Mutating an antibody Fv against an RNA-binding protein from Cupriavidus

The target, possibly one domain of a larger protein, is: MSRLMLTNVDPDATDDDIHAFLRKYGLPDSNILEHLEGDGSRPSVVLTYDDVDAETLHKFAERIHHMFWRGRELVADVMHDRFA

The starting Fv, with its heavy and light chains, is: VH: EVQLQQSGPELVQPGASVKISCKTSGYTFTDYLVHWVKQSHGKSLEWIGGIDPDSGSASYKQSFKDKATLTVDKSSSTAYMELNSLTSEDSAVYYCATGALAYWGQGTLVTVSA VL: DILLTQSPAILSVSPGERVSFSCRASQSVSSLLHWFQQRINGSPRLLIEYATKLLSGIPSRFSGSGSGTDFTLTINSVESEDIADYYCQQQYSQPYTFGSGTKLEIK

Structure prediction before any mutation:
Amino acid sequence: MSRLMLTNVDPDATDDDIHAFLRKYGLPDSNILEHLEGDGSRPSVVLTYDDVDAETLHKFAERIHHMFWRGRELVADVMHDRFA
Amino acid sequence: EVQLQQSGPELVQPGASVKISCKTSGYTFTDYLVHWVKQSHGKSLEWIGGIDPDSGSASYKQSFKDKATLTVDKSSSTAYMELNSLTSEDSAVYYCATGALAYWGQGTLVTVSA
Amino acid sequence: DILLTQSPAILSVSPGERVSFSCRASQSVSSLLHWFQQRINGSPRLLIEYATKLLSGIPSRFSGSGSGTDFTLTINSVESEDIADYYCQQQYSQPYTFGSGTKLEIK
Repeated sequence: MSRLMLTNVDPDATDDDIHAFLRKYGLPDSNILEHLEGDGSRPSVVLTYDDVDAETLHKFAERIHHMFWRGRELVADVMHDRFA
Repeated sequence: EVQLQQSGPELVQPGASVKISCKTSGYTFTDYLVHWVKQSHGKSLEWIGGIDPDSGSASYKQSFKDKATLTVDKSSSTAYMELNSLTSEDSAVYYCATGALAYWGQGTLVTVSA
Repeated sequence: DILLTQSPAILSVSPGERVSFSCRASQSVSSLLHWFQQRINGSPRLLIEYATKLLSGIPSRFSGSGSGTDFTLTINSVESEDIADYYCQQQYSQPYTFGSGTKLEIK
């Protein structure tokens, strides 16, 4: 199980929009997609993958990091689970 | 129905350039990358590069960076690949593909002869 | 570049037999390995994505297994329409690469 965090996501993007973008760049749909609201200025999304290891997610994060999507520059990071 | 219709075969002389078109229909053009693939006779498939039709951003296999240029026209839902400075080694069938490689064009034969 | 080695180069079987195609990657590609069929004079046709996921419209006699470096495409009961070349392809790391292919022949 590995988790990808996307920051600075368009607040109007739907879960389907996010999955379509990731599929475009080769990542399958996540098993879980969670929104982190923060203060609303730079919304974050956490995507949990049961079948994709952290090394693979790092490759994808590197691929999409700093891409402009829907008018915003994405920040992509792989999260490390400290508790299962 | 998703369709990718490629331009017709090209017979050209060495040193020429060609521009292959890939007109798409039946899906939202900007939802998927458009990939280009070379297949020389008797050889396997070789990925040339891909382009994001929304942003226009392209990536290339290193050996094709100076050979191929990928572009799109969003208004006509058409992707293009231009091959420059052709040699006999560029003779091949060239495919466009999209939908995470689920949909392929019919291929464009390029023949470079003296 | 990630090398995909397919073996054998040619499989010759009788109709109704079970056949397996092997693809070995030079480094782990996780599950980002896809299988294509190409009939004579045809374009490649995606059969299986992400190592195991059968595309809609592909007959259920096709299946895929494996992860990491070792992958298998299986046809449970070969039919004459399955005469084709079969390719594996990785999308783990650019440049994306294809295997050299395995030709399926029907006796």

Residues are numbered sequentially along each chain, not by an antibody scheme. Binder residues are marked heavy or light, and all others belong to the target. Every structure and binding outcome described here is predicted, and none has been measured.

The site spans two helical stretches, around K24 and from E55 to R63, and the adjoining loops. At the start, heavy L33 and heavy D52 lie against K24 and Y25. Heavy D52 also forms a salt bridge with K24 and a hydrogen bond with Y25, while the backbone of heavy T30 hydrogen-bonds to K24. Light S30 meets T56, light L32 rests on T56 and F60, light Y50 covers P28, and light Y92 and light Y96 between them reach E55, T56, K59 and R63.

(1) The first round combines heavy D52N and heavy S57K, and computed binding goes down sharply. No reliable pose emerges. Asparagine lacks the charge that paired heavy D52 with K24, and the lysine adds a positive charge where heavy S57 had no consistent contact. Either could disfavor an approach to this basic patch. The starting design is kept.

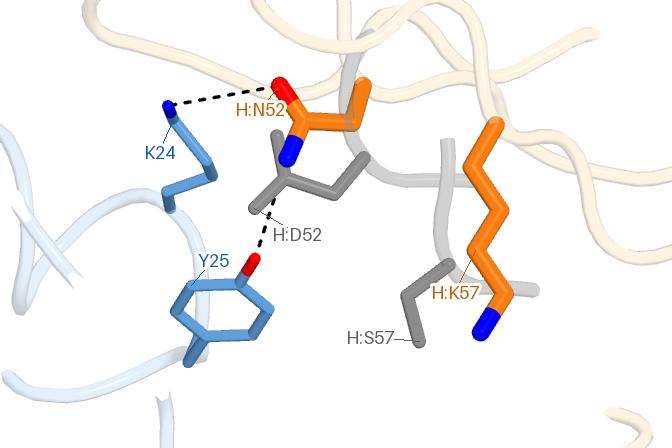
Heavy D52N and heavy S57K with target K24 and Y25; in the close-ups, old side chains are gray, new ones orange and target residues blue. Only one of the repeated predictions is pictured each time, with dashes for its possible hydrogen bonds; only those that persist from model to model count as bonds in the text.

(2) With heavy D52E and light Q91Y, the Fv is expected to be a much weaker binder. Glutamate keeps the charge facing K24 but extends it by a carbon, and tyrosine adds bulk where light Q91 only grazed R63. Without a dependable pose, the two effects cannot be separated.

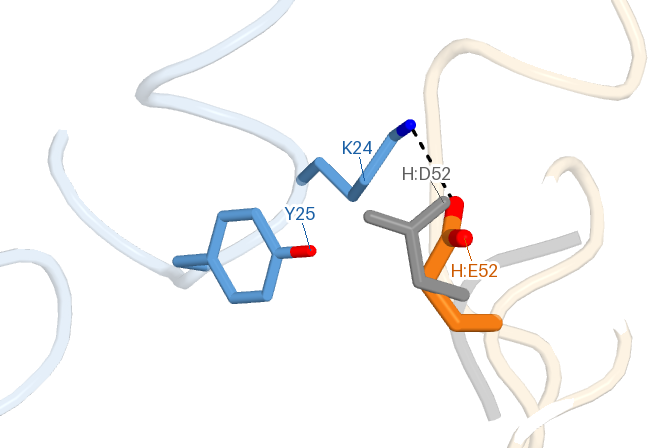
Heavy D52E with target K24 and Y25.

(3) Heavy L33M together with light Y50D sends computed binding far down, again leaving the complex uncertain. Both original residues lay against the target, heavy L33 on K24 and Y25 and light Y50 on P28. Methionine is more flexible than leucine, and aspartate is a poor partner for a proline ring, so either contact may suffer.

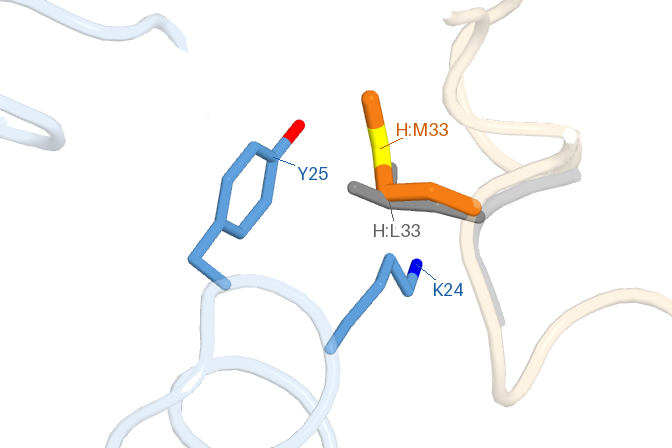
Heavy L33M with target K24 and Y25.

(4) Light Y50L is tried alone, and computed binding goes up. The tyrosine rested on P28, whereas leucine reaches both P28 and F60, suggesting that a compact hydrocarbon suits this nonpolar surface. In CDR-L1, light S28 and light S31 gain hydrogen bonds to E55 and D53 respectively, and light S30 now touches E55. Heavy D52 loses its packing against Y25. This variant becomes the best design so far.

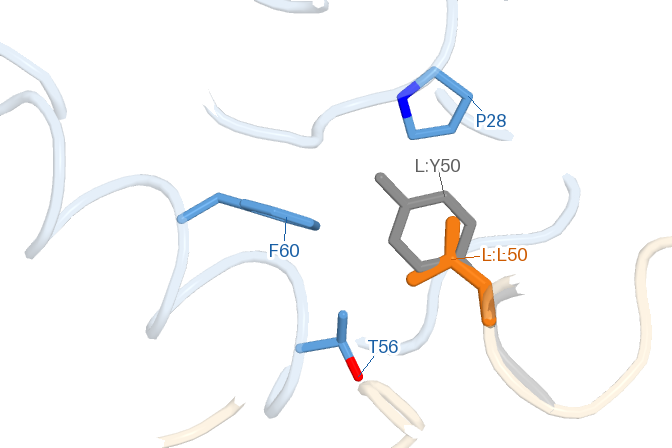
Light Y50L with target P28, T56 and F60, the old binder laid onto the new pose.

(5) Pairing heavy D52S with light L32I gives what is expected to be a far weaker binder. Isoleucine covers T56, K59 and F60 just as leucine did. Serine, however, gives up the salt bridge to K24 and the hydrogen bond to Y25, and hardly reaches either residue. That is the likelier cause, even though heavy D54 takes up a salt bridge with K24.

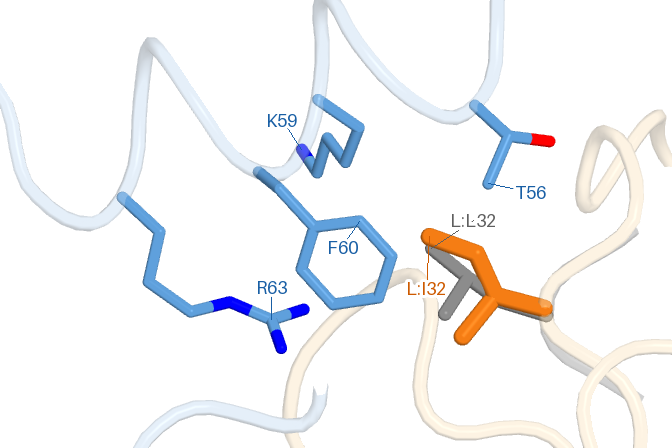
Light L32I with target T56, K59, F60 and R63.

(6) Heavy D31E accompanies light L50Y, and computed binding drops steeply. The glutamate, like the aspartate, only brushes A20 and K24. The restored tyrosine touches P28 and hydrogen-bonds to the backbone of G26, but F60 is no longer reached. The contacts of light S28 and light S30 with E55 also vanish, as does that of heavy Y32 with R23. Since much of round 4 is undone, the tyrosine is probably responsible.

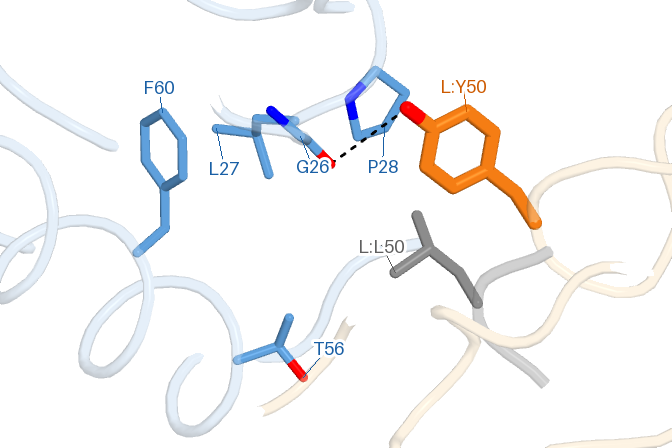
Light L50Y with target G26, P28, T56 and F60.

(7) After heavy T30P and light L32K, computed binding goes down by a wide margin. The Fv adopts a different pose, in which proline makes no lasting contact in place of the backbone hydrogen bond to K24. The lysine leaves T56, K59 and F60 and ends up against the like-charged R42. A positive side chain plausibly fits badly between K59 and a phenyl ring, although the proline may contribute.

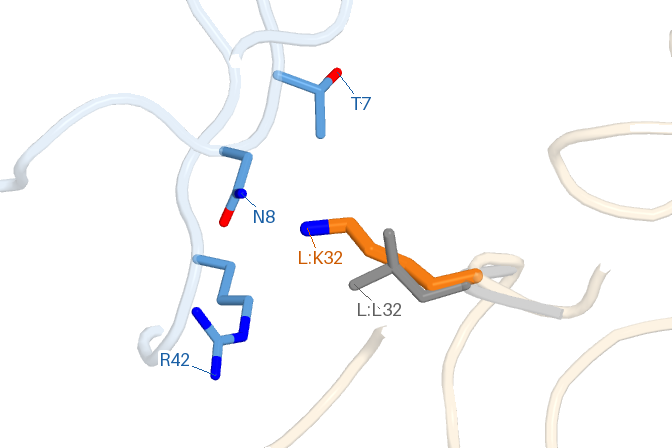
Light L32K with target T7, N8 and R42, the old binder laid onto the new pose.

(8) Light L32P on its own is expected to make a much weaker binder. No trustworthy pose is found. Proline probably cannot span T56, K59 and F60 as leucine does, and its ring may also distort CDR-L1.

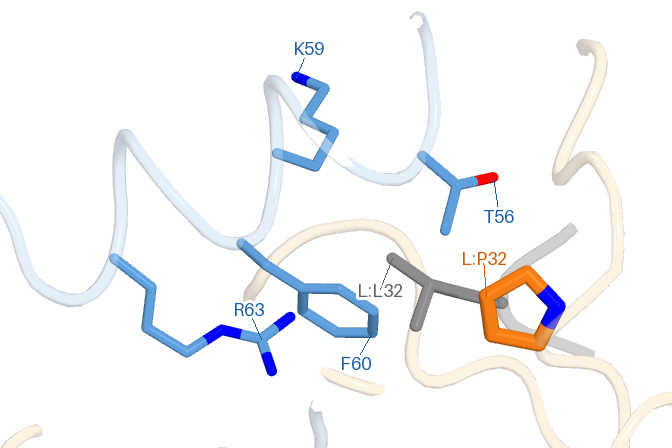
Light L32P with target T56, K59, F60 and R63.

(9) This round introduces heavy D52Y and light S30H, and computed binding falls a long way. Both put rings where small polar residues made hydrogen bonds, heavy D52 to Y25 and light S30 to T56, and the charge opposite K24 is removed. Crowding is possible at either position, but the pose is too uncertain to show it.

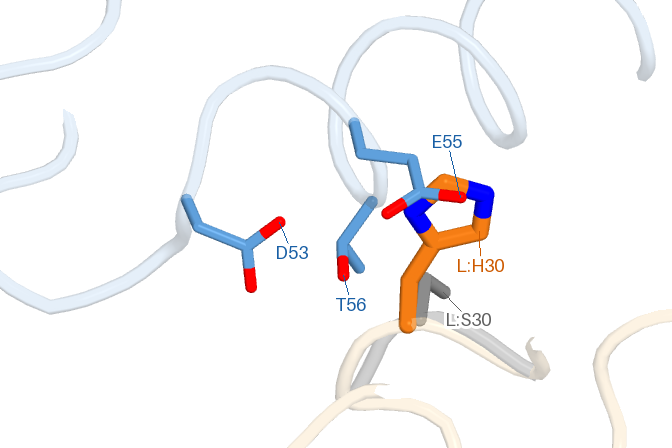
Light S30H with target D53, E55 and T56, the variant laid onto the earlier design's pose.

(10) Heavy T30A with heavy D52E is expected to be a weaker binder. Alanine preserves the hydrogen bond to K24, which is made by the backbone. Glutamate keeps the K24 salt bridge but loses the hydrogen bond to Y25. The milder decline than in round 5 suggests that charge helps here, though the longer side chain may fit less well than aspartate.

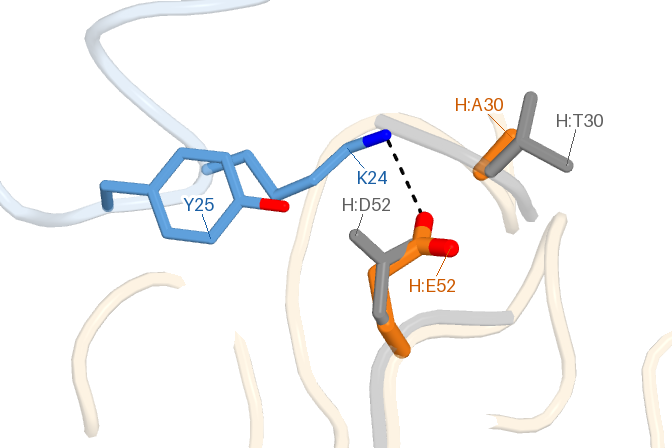
Heavy D52E and heavy T30A with target K24 and Y25.

(11) Heavy D54Y and light S31T take computed binding down heavily, and no convincing pose remains. Heavy D54 only skirted K24, while light S31 hydrogen-bonded to D53 and, through its backbone, to T56. Threonine retains the hydroxyl, but its methyl might crowd these bonds. The large, uncharged tyrosine could equally be the cause.

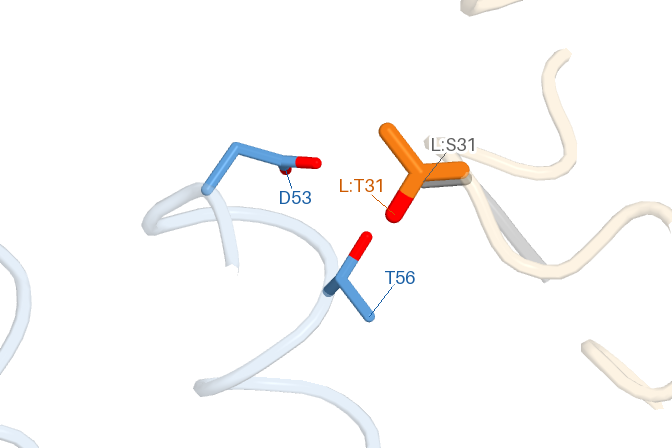
Light S31T with target D53 and T56, the variant laid onto the earlier design's pose.

(12) The variant carrying light L32S and light Y92D is expected to be a far weaker binder. In CDR-L3, aspartate keeps the tyrosine's contact with K59 and adds a salt bridge to it. Serine, meanwhile, scarcely touches T56 and F60 and no longer reaches K59. The new charge pair apparently cannot make up for the lost nonpolar bulk.

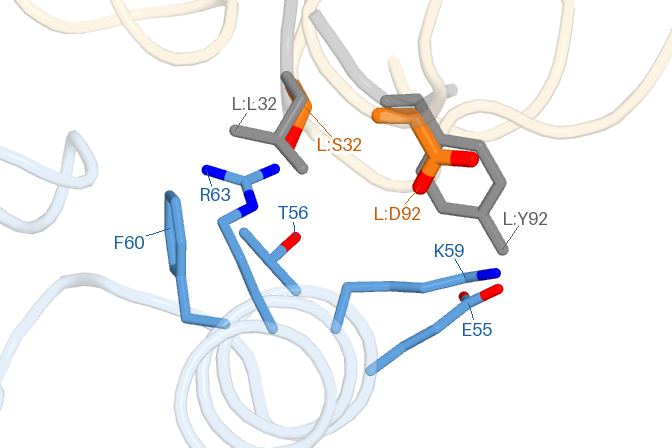
Light L32S and light Y92D with target E55, T56, K59, F60 and R63.

(13) With heavy L33F and light L32I, computed binding goes up. Each keeps its partners, phenylalanine lying on K24 and Y25 and isoleucine on T56, K59 and F60, while heavy D52 loses its hydrogen bond to Y25. The contacts alone do not explain the gain. The ring may cover the lysine's carbon chain and the tyrosine more fully, or isoleucine may fit more closely. Both mutations pass into the best design so far.

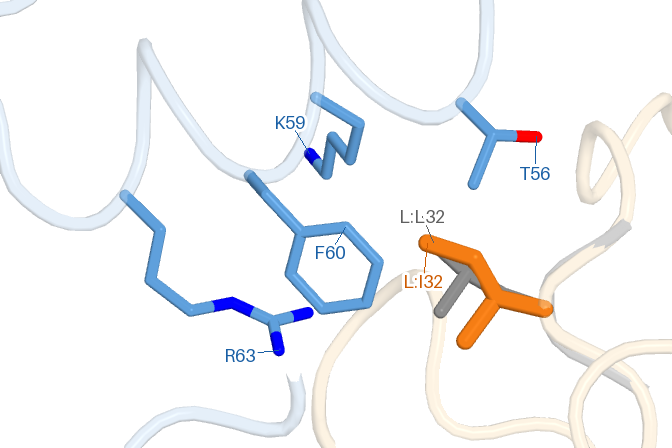
Light L32I with target T56, K59, F60 and R63.

(14) Heavy Y32R is combined with light I32L, and computed binding goes down markedly. Leucine retains the same three partners as isoleucine. In CDR-H1, however, a tyrosine that lay against R23 gives way to a positive charge close to that arginine, so repulsion is the more likely explanation.

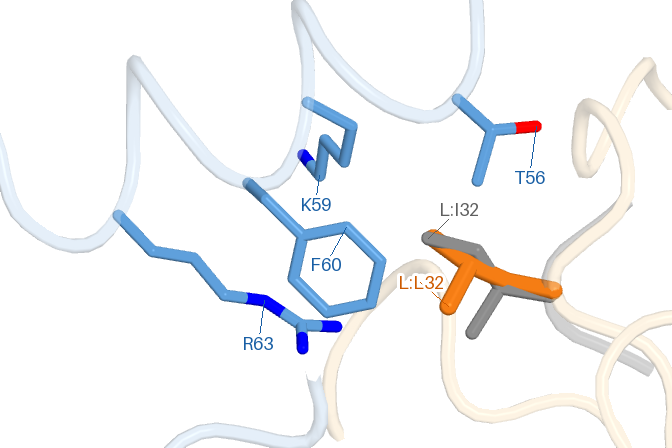
Light I32L with target T56, K59, F60 and R63.

(15) Light S30T and light K53R yield what is expected to be a stronger binder. Threonine preserves the serine's contacts with E55 and T56, including the hydrogen bond to T56. Arginine stays on P28, as lysine did, and also reaches D51 to form a salt bridge. That longer reach is a plausible source of the gain, although neither mutation is tested alone. Both are carried forward.

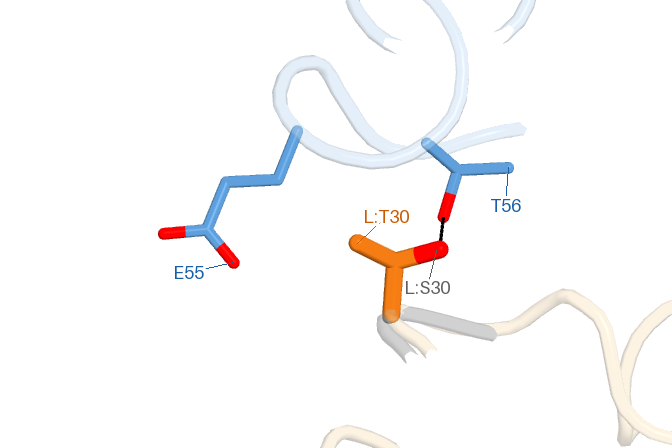
Light S30T with target E55 and T56.

(16) Light I32S, as a single mutation, brings computed binding sharply down. Serine leaves K59 and F60 and makes only a glancing contact with T56. Elsewhere, heavy Y32 loses a hydrogen bond to R23, which gains a salt bridge with light E49. Shrinking this one side chain is thus enough to cause a large predicted loss, supporting the reading of round 12.

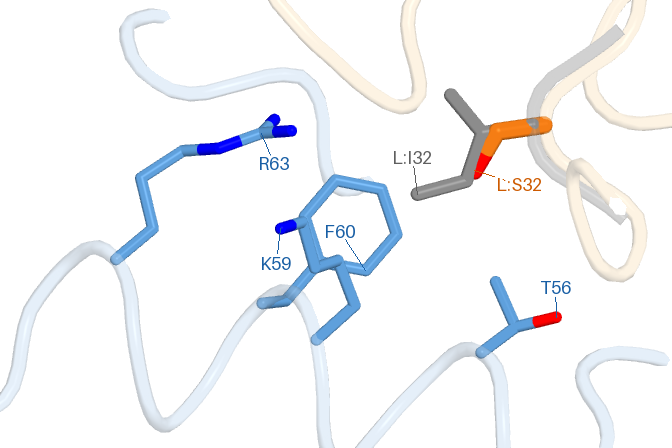
Light I32S with target T56, K59, F60 and R63.

(17) Heavy D31E and heavy D54Q leave computed binding essentially unchanged. Where aspartate only brushed A20 and K24, glutamate forms a salt bridge with R23, and glutamine remains as marginal to K24 as heavy D54 was. The new bridge may be worth little at the edge of the interface, or the lost charge may offset it. Neither mutation is retained.

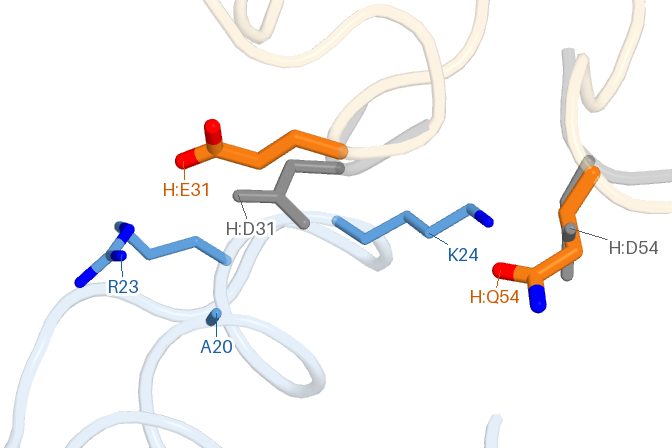
Heavy D31E and heavy D54Q with target A20, R23 and K24.

The best design overall is that of round 15, which carries heavy L33F and light S30T, L32I, Y50L and K53R. Its interface is modelled with confidence, and it is expected to be a much stronger binder than the starting Fv.

Its sequence is: VH: EVQLQQSGPELVQPGASVKISCKTSGYTFTDYFVHWVKQSHGKSLEWIGGIDPDSGSASYKQSFKDKATLTVDKSSSTAYMELNSLTSEDSAVYYCATGALAYWGQGTLVTVSA VL: DILLTQSPAILSVSPGERVSFSCRASQSVTSILHWFQQRINGSPRLLIELATRLLSGIPSRFSGSGSGTDFTLTINSVESEDIADYYCQQQYSQPYTFGSGTKLEIK

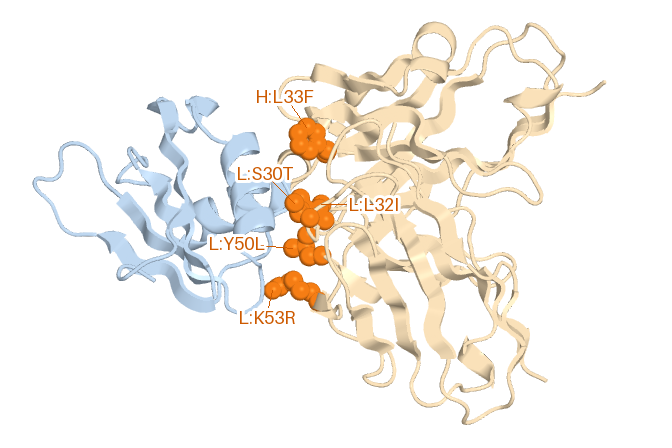
The whole final complex, with the target pale blue, the binder pale orange and side chains that differ from the start as orange spheres.

Against this target, the predictions favor branched nonpolar side chains around F60: isoleucine or leucine at light 32, spanning T56, K59 and F60, and leucine at light 50, joining P28 to F60. These two positions have the clearest evidence, because they were mutated alone. Beside them, the best design offers small hydroxyl residues at light 30 and 31 to T56 and D53, an arginine at light 53 to D51, and a tyrosine at light 92 to K59.

On the basic patch, the predictions favor aspartate at heavy 52 opposite K24, a hydrophobic residue such as phenylalanine at heavy 33 over K24 and Y25, and tyrosine at heavy 32 against R23. Every replacement of heavy D52 lowers computed binding, though always in company with another mutation. The models argue against serine, proline and probably lysine at light 32, tyrosine at light 50, and a positive charge next to R23. Nor do they reward every new salt bridge: none that comes with the loss of nonpolar contact at light 32 rescues computed binding.